Q: What are the two sequences?

A: The target is the ribonuclease P protein component from a Clostridiales bacterium: MQQQYRIRKNGHFRFVYRRGKHASGKLIRLHYVKARRIQVGFSVSRQVGGAVTRNLVKRRLRESFRHLIPDVKGGHYVFTANPASALASYQELSNQMRALLSRVDALKGAP

The starting binder is a nanobody, numbered sequentially rather than by an antibody scheme: DVQLVESGGGLVQPGGSLRLSCAASESISDSDWMAWYRQGPGEQRELVAVILGDTFRRYADSVKGRFTISRDNAKNMVYLLMSNLRPEDTAVYYCNRLGNSPWGQGTQVTVSS

Backbone model:
């Protein structure tokens, strides 16, 4: 399996948390550091649920961000799921993600 | 870490009600996410309800309209009021705070048809 795909969790997350802009909602939180390439991480606590539930939340966040890639600036994005995210609809998660991206000035200008 | 003791479970008939209680060993702040989970036989522990502060609540679809989470920070208590219970609500119920390592023993709820 892809061991080199795993980044150093503490160092990478610590860098993004320390240097980044941030915005928080009830379902998810975002930290953003401007950079040339888009990279994204998703953090889902064990408190959200069992492995199936955590993977579902992570997949929904990943899918929501994938659809926004044409609209976002380059940078490192870390999305952290709050417990309520496990009980939210996909549409609620997607709407909050766009709102958080706007609040940290990570959206490109209007088309 | 917070120690949590669940109580109030029991055997009820379908359509019945129970109020579960969760006593925390130390103060619970309004900034703490508190939650109820349940684990049925052979299943993984799953989130049922969450509360943040006094006003933000969310529920699993399977329990919406039937369960109510609440908290009383002065008493270090979290509650789950369960009404119109169904056999599929049978599980061990746990409460916890986000990020807390220890789980309590849970309280068994059995809804017998």
């Amino acid at each position: 399996m892809q061991q080199q795909y795993r980044i150093r969790k503490n160092g990478h997350f610590r860098f993004v948390y320390r240097r980044g802009k941030h915005a928080s909602g009830k379902l998810i939180r975002l930290h953003y550091v401007k950079a040339r390439r888009i990279q994204v991480g998703f953090s889902v606590s064990r408190q959200v649920g069992g492995a199936v539930t955590r993977n579902l939340v992570k997949r929904r966040l990943r899918e929501s961000f994938r659809h926004l890639i044409p609209d976002v600036k380059g940078g490192h994005y870390v999305f952290t799921a709050n417990p309520a995210s496990a009980l939210a609809s996909y549409q609620e998660l997607s709407n909050q993600m766009r709102a958080l991206l706007s609040r940290v000035d990570a959206l490109k200008g209007a088309p | 870490d917070v120690q949590l003791v669940e109580s109030g479970g029991g055997l009820v008939q379908p359509g019945g009600s129970l109020r579960l209680s969760c006593a925390a060993s130390e103060s619970i702040s309004d900034s703490d996410w508190m939650a109820w989970y349940r684990q049925g036989p052979g299943e993984q522990r799953e989130l049922v309800a969450v509360i943040l502060g006094d006003t933000f609540r969310r529920y699993a679809d399977s329990v919406k309209g039937r369960f109510t989470i609440s908290r009383d920070n002065a008493k270090n208590m979290v509650y789950l009021l369960m009404s119109n219970l169904r056999p599929e609500d049978t599980a061990v119920y746990y409460c916890n705070r986000l990020g807390n390592s220890p789980w309590g023993q849970g309280t068994q709820v059995t809804v017998s048809s």

Q: Where does the nanobody sit?

A: The site includes target residues R46, Q47, P83, A84, L87, A88 and E92 in helices, and K26, L27 and N82 in loops. Binder W33 in CDR1 lies against N82, P83 and A84. CDR2 faces K26 and the stretch from P83 to L87, while CDR3 meets Q47 and P83. From the binder's framework, L47 rests on target L87, and Y37 and Q44 hydrogen-bond to target Q47 and A51, respectively.

Every structure and binding outcome here is computed, not measured. Each trial is compared with the baseline, the best design so far.

Q: What does V50N+Y59Q do in CDR2?

A: The variant is predicted to bind far more weakly, with no reliable pose. Binder V50 sits against target P83, A84 and L87, while Y59 only grazes L87. Polar asparagine probably suits that nonpolar patch poorly, though the edits are not separated.

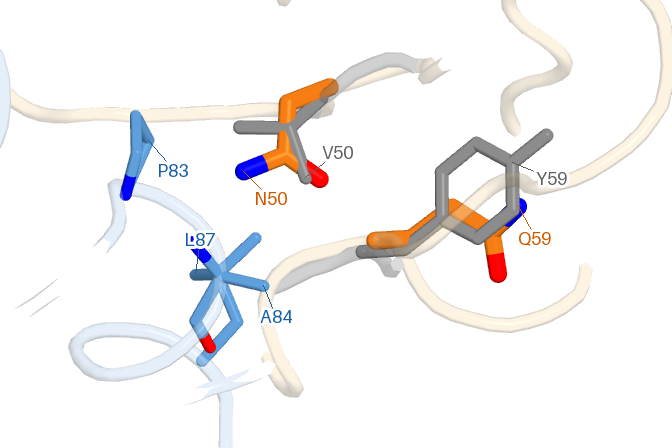
V50N+Y59Q is overlaid on the baseline pose near target P83, A84 and L87, with old side chains gray, new ones orange and target residues blue. Throughout, dashed lines are the polar contacts of just the one model drawn; the text follows the consensus of the predictions, so the two can differ.

Q: And L52V, in the same loop?

A: It is predicted to bind more weakly, and its placement is uncertain. Binder L52 only brushes target K26, so the contacts do not explain the loss.

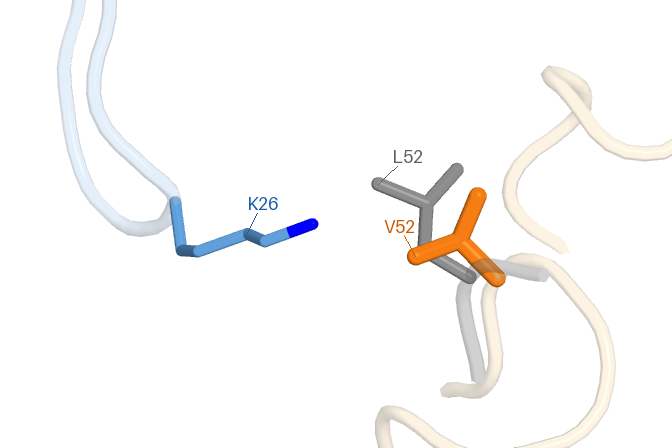
L52V is overlaid on the baseline pose beside target K26.

Q: What about F56L+N96Y, spanning CDR2 and CDR3?

A: Predicted binding is far weaker, and no dependable pose emerges. Binder F56 lies against target K26 and A84, while N96 skims Q47. Losing the flat ring could matter, as could crowding by tyrosine.

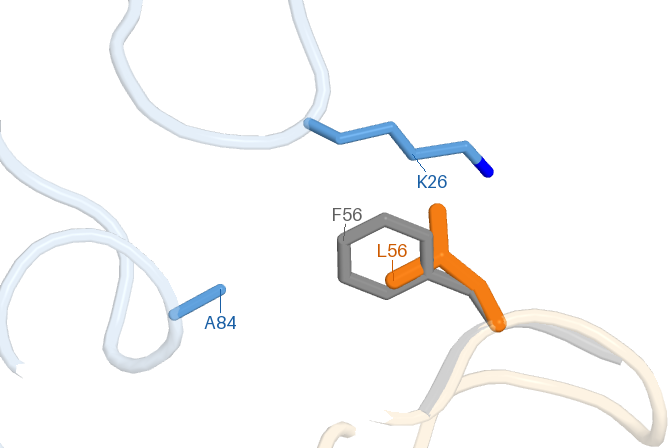
F56L is overlaid on the baseline pose near target K26 and A84.

Q: How does F56G+Y59E fare?

A: This pair is predicted to bind more weakly, again without a trustworthy pose. Glycine removes the side chain that meets target K26 and A84, and glutamate puts a charge near nonpolar L87. Either could contribute.

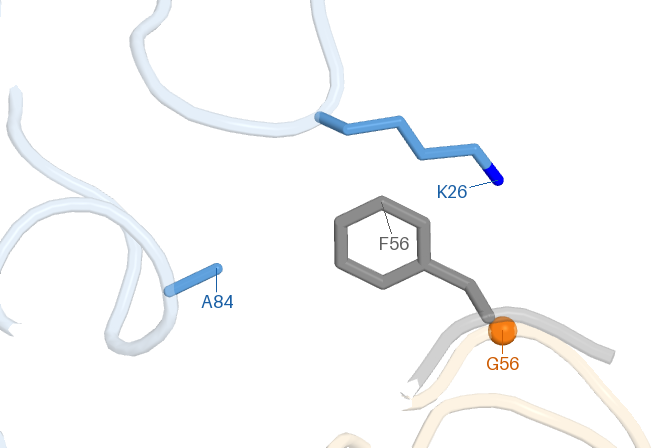
F56G is overlaid on the baseline pose near target K26 and A84.

Q: What happens with L98P in CDR3?

A: It is predicted to bind far more tightly and becomes the baseline. Proline rests on target Q47 and P83 just as leucine does, and binder Y37 even loses its hydrogen bond to the Q47 backbone. The contacts alone do not explain the gain. Proline restricts backbone rotation, so it may hold CDR3 in a shape that suits the site.

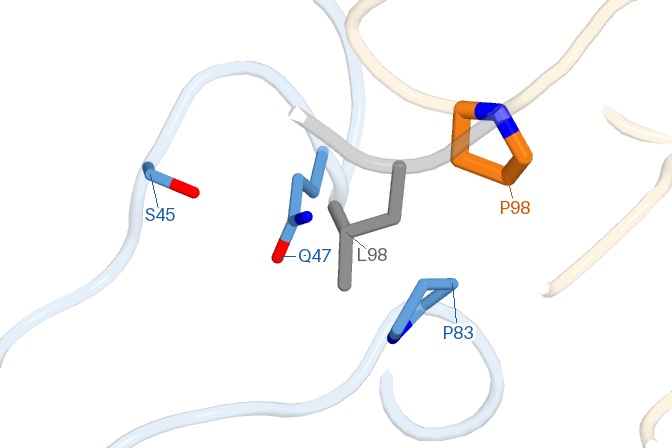
L98P is shown with target S45, Q47 and P83.

Q: What does F56W do?

A: The variant is predicted to bind more weakly. Tryptophan meets the same target residues as phenylalanine, K26 and A84, so its extra bulk finds no new partner and may fit less neatly.

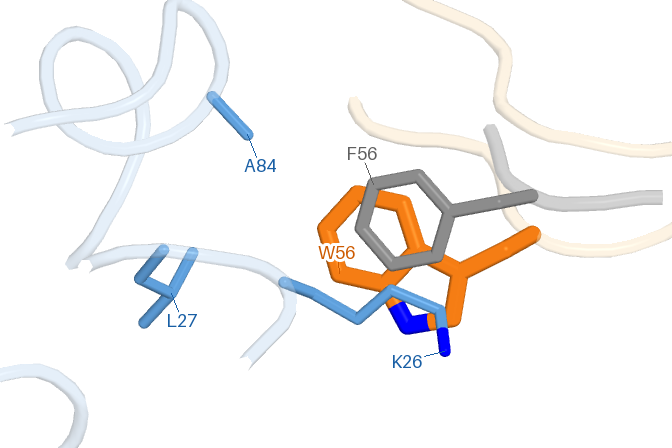
F56W is shown with target K26, L27 and A84.

Q: And P98N+G99Q in CDR3?

A: Together they are predicted to bind far more weakly. The pose shifts: both new residues form backbone hydrogen bonds with target Q47, and Q99 lies against S45. Binder W33 and Y37 also gain contact with Q47. However, position 98 leaves target P83, binder W33 leaves A84, and V50 leaves L87. The added polar contacts apparently cannot make up for lost nonpolar packing or an altered loop.

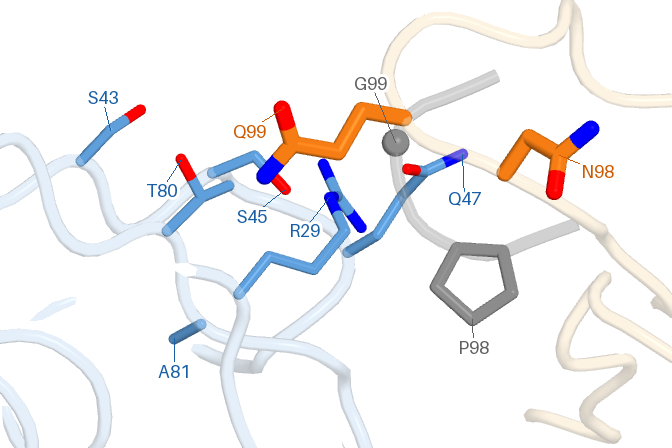
P98N+G99Q is shown near target R29, S43, S45, Q47, T80 and A81, with the old binder overlaid on the new pose.

Q: What about G99H alone?

A: Far weaker binding is predicted. Binder G99 lightly touches target R46 and Q47, and histidine makes similarly faint contact with R29 and Q47. That explains little, but glycine can adopt backbone angles that are costly for other residues, and the loop may need them.

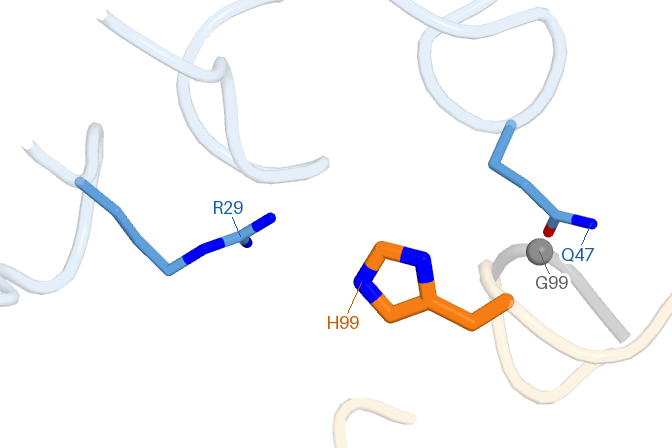
G99H is shown near target R29 and Q47, with the old binder overlaid on the new pose.

Q: How does G99Y compare with the baseline?

A: It is predicted to bind more weakly. Tyrosine settles against target Q47 and P83, where glycine only skims R46 and Q47, and binder W33 gains contact with K26. This packing may offset part of the cost of replacing glycine.

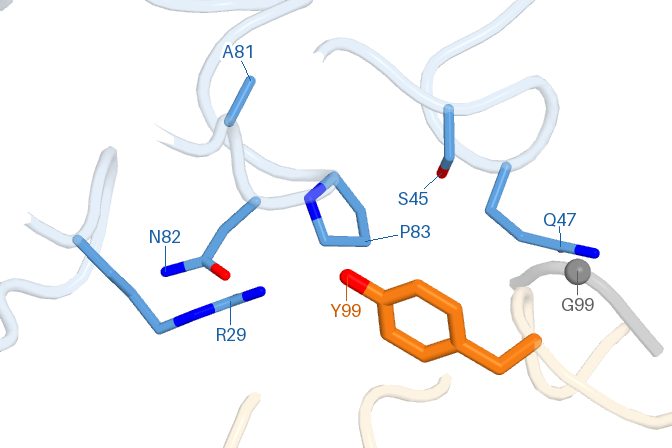
G99Y is shown near target R29, S45, Q47, A81, N82 and P83, with the old binder overlaid on the new pose.

Q: What comes of R58N+P98W?

A: The pair is predicted to bind far more weakly, with no convincing pose. Asparagine shortens the CDR2 side chain that reaches target L87, while bulky tryptophan replaces the compact proline at Q47 and P83. Their effects cannot be told apart.

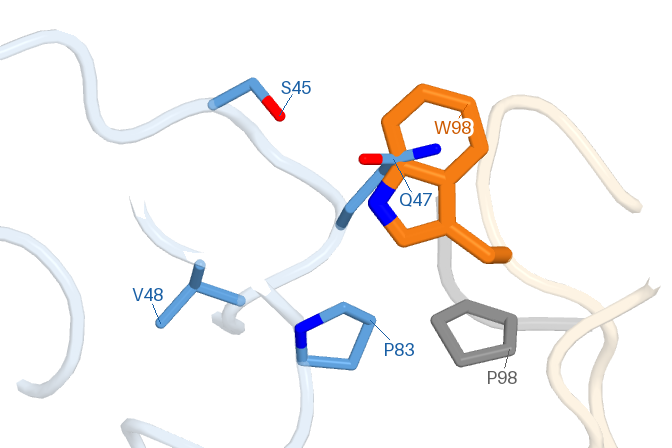
P98W is overlaid on the baseline pose near target S45, Q47, V48 and P83.

Q: And R58K+Y59L in CDR2?

A: This variant is predicted to bind more tightly and takes over as the baseline. Where binder R58 rests on target L87, K58 lies along L27, L87 and A88 and forms a salt bridge with E92. Lysine's flexible hydrocarbon chain can cover nonpolar surface while its charged tip reaches the acid. Binder L59, like the tyrosine, only grazes L87. The contacts point toward K58, although it is not tested alone.

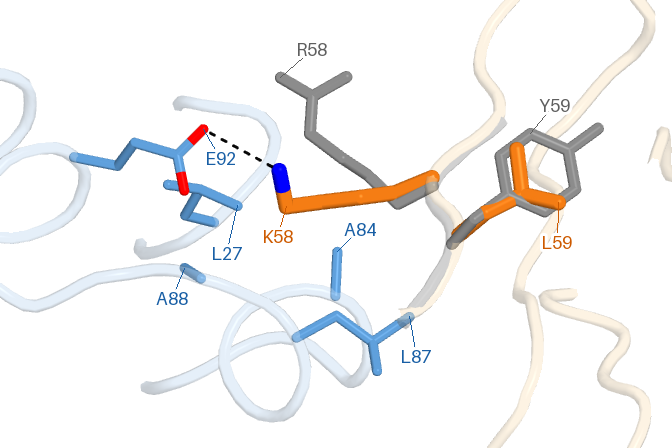
R58K+Y59L is shown with target L27, A84, L87, A88 and E92.

Q: What does L59Q do?

A: Predicted binding is about the same, so the baseline keeps leucine. Both side chains barely reach target L87, suggesting a tolerant position at the rim. That also makes V50N the likelier cause of the loss with V50N+Y59Q, though the backgrounds differ.

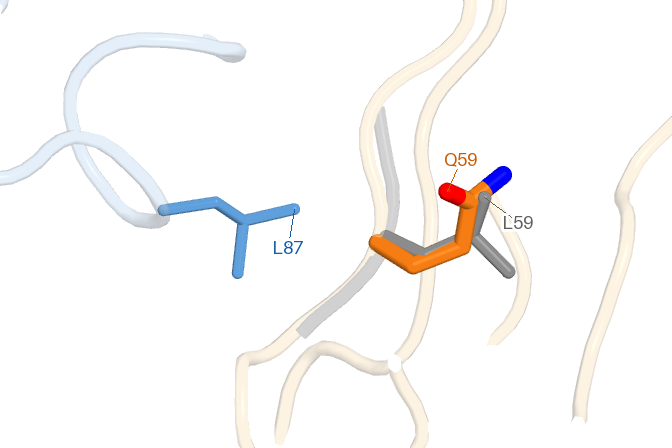
L59Q is shown beside target L87.

Q: What about P98Q?

A: It is predicted to bind far more weakly. Glutamine still lies against target Q47 and P83, while binder W33 gains K26 and K58 loses L27. Keeping the local contacts is not enough, which fits a role for proline in shaping the loop.

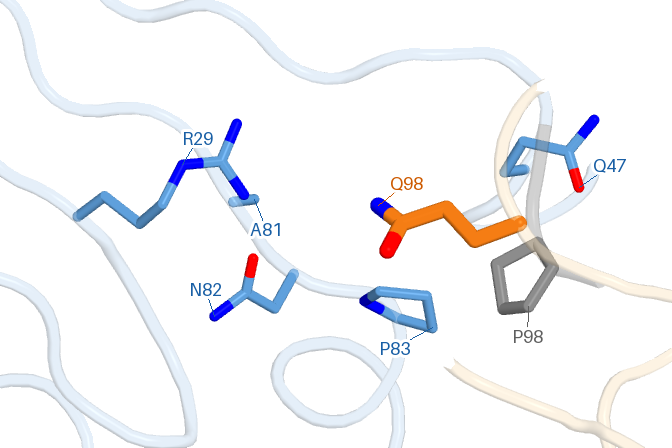
P98Q is shown near target R29, Q47, A81, N82 and P83, with the old binder overlaid on the new pose.

Q: And P98T?

A: With threonine, the binder is predicted to bind more weakly. It keeps the packing on target P83 but not on Q47, and it lacks proline's backbone constraint. The contacts do not show why it costs less than glutamine.

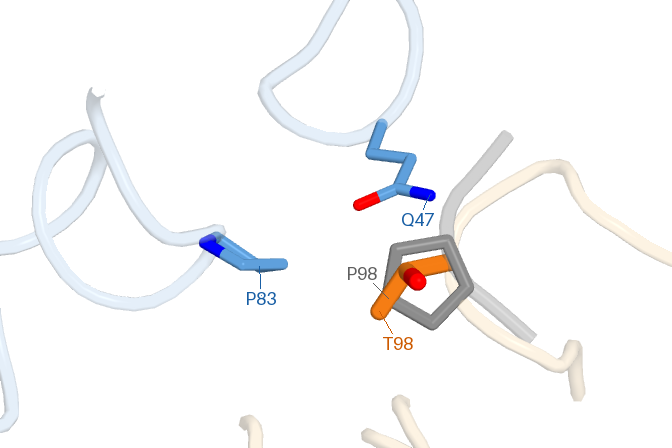
P98T is shown with target Q47 and P83.

Q: How does F56N+G99L fare?

A: The prediction is for far weaker binding. Binder N56 keeps target K26 but loses A84, while L99 presses on R46 and Q47 where glycine only brushes them. Both the missing ring and the missing glycine are plausible causes.

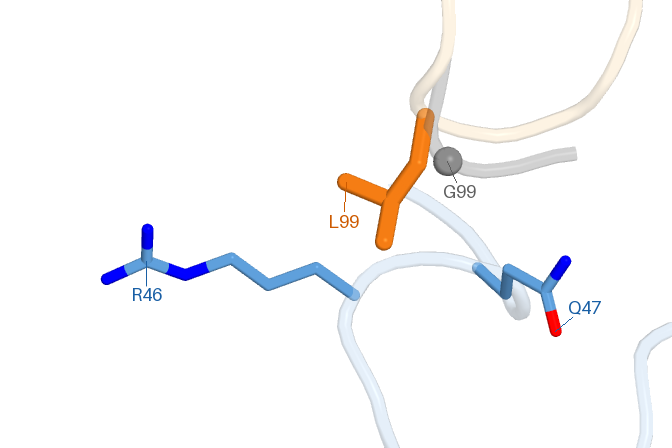
G99L is shown with target R46 and Q47.

Q: What happens with P98V+G99A?

A: These edits are predicted to make the nanobody bind far more weakly. Valine retains target Q47 and P83, and alanine makes no lasting contact. Both are small, yet they replace residues with unusual backbone preferences, which again suggests that loop shape matters.

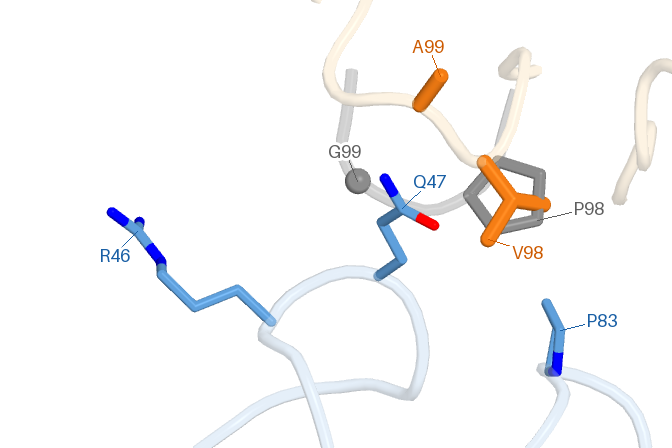
P98V+G99A is shown with target R46, Q47 and P83.

Q: What about L59I+P98L?

A: It is predicted to bind far more weakly. Binder I59 grazes target L87 as before, L98 keeps Q47 and P83, and K58 loses L27. Undoing the earlier L98P gain is the likely cause, although L59I is not tested separately.

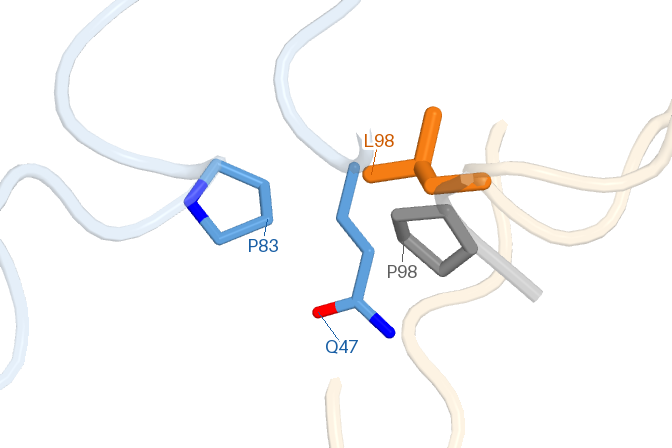
P98L is shown with target Q47 and P83.

Q: And F56T+P98V?

A: Binding is predicted to be far weaker, and the pose is unresolved. The pair removes both the aromatic ring at target K26 and A84 and the proline at Q47 and P83, so neither edit can take all the blame.

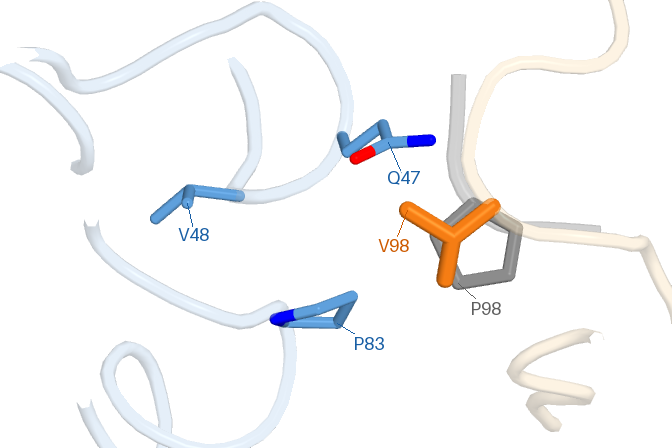
P98V is overlaid on the baseline pose near target Q47, V48 and P83.

Q: Which design is best overall?

A: The one carrying R58K+Y59L+L98P, which has a confidently modelled interface and is predicted to bind far more tightly than the start: DVQLVESGGGLVQPGGSLRLSCAASESISDSDWMAWYRQGPGEQRELVAVILGDTFRKLADSVKGRFTISRDNAKNMVYLLMSNLRPEDTAVYYCNRPGNSPWGQGTQVTVSS

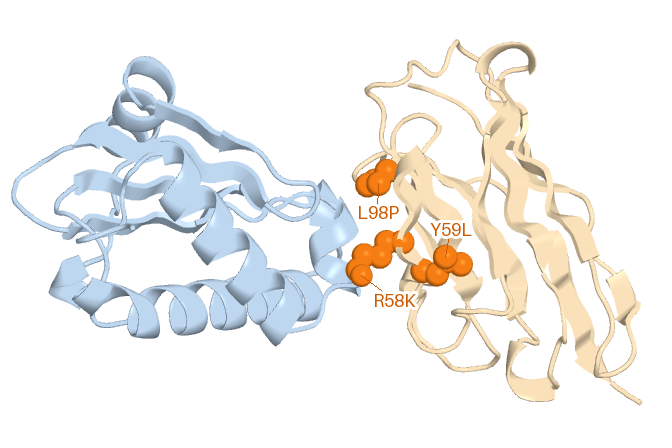
The final complex is shown with the target pale blue, the binder pale orange and the side chains that differ from the start as orange spheres.

Q: What does this target want from a binder?

A: The predictions favor nonpolar cover over target P83, A84 and L87. Binder W33, L47 and V50 supply much of it, though W33 and L47 are never varied. Phenylalanine is the preferred residue tried at binder position 56, against target K26 and A84. At 58, the models favor lysine, lying along target L27, L87 and A88 with its charge at E92. Position 59 accepts leucine or glutamine about equally.

In CDR3, the predictions favor proline at 98, against target Q47 and P83, followed by glycine at 99. Every variant that replaces either is predicted to bind more weakly, even when it adds contacts. The predictions also argue against shortening L52, enlarging F56 to tryptophan, and probably placing a polar residue at 50 or trading nonpolar packing for hydrogen bonds to target Q47.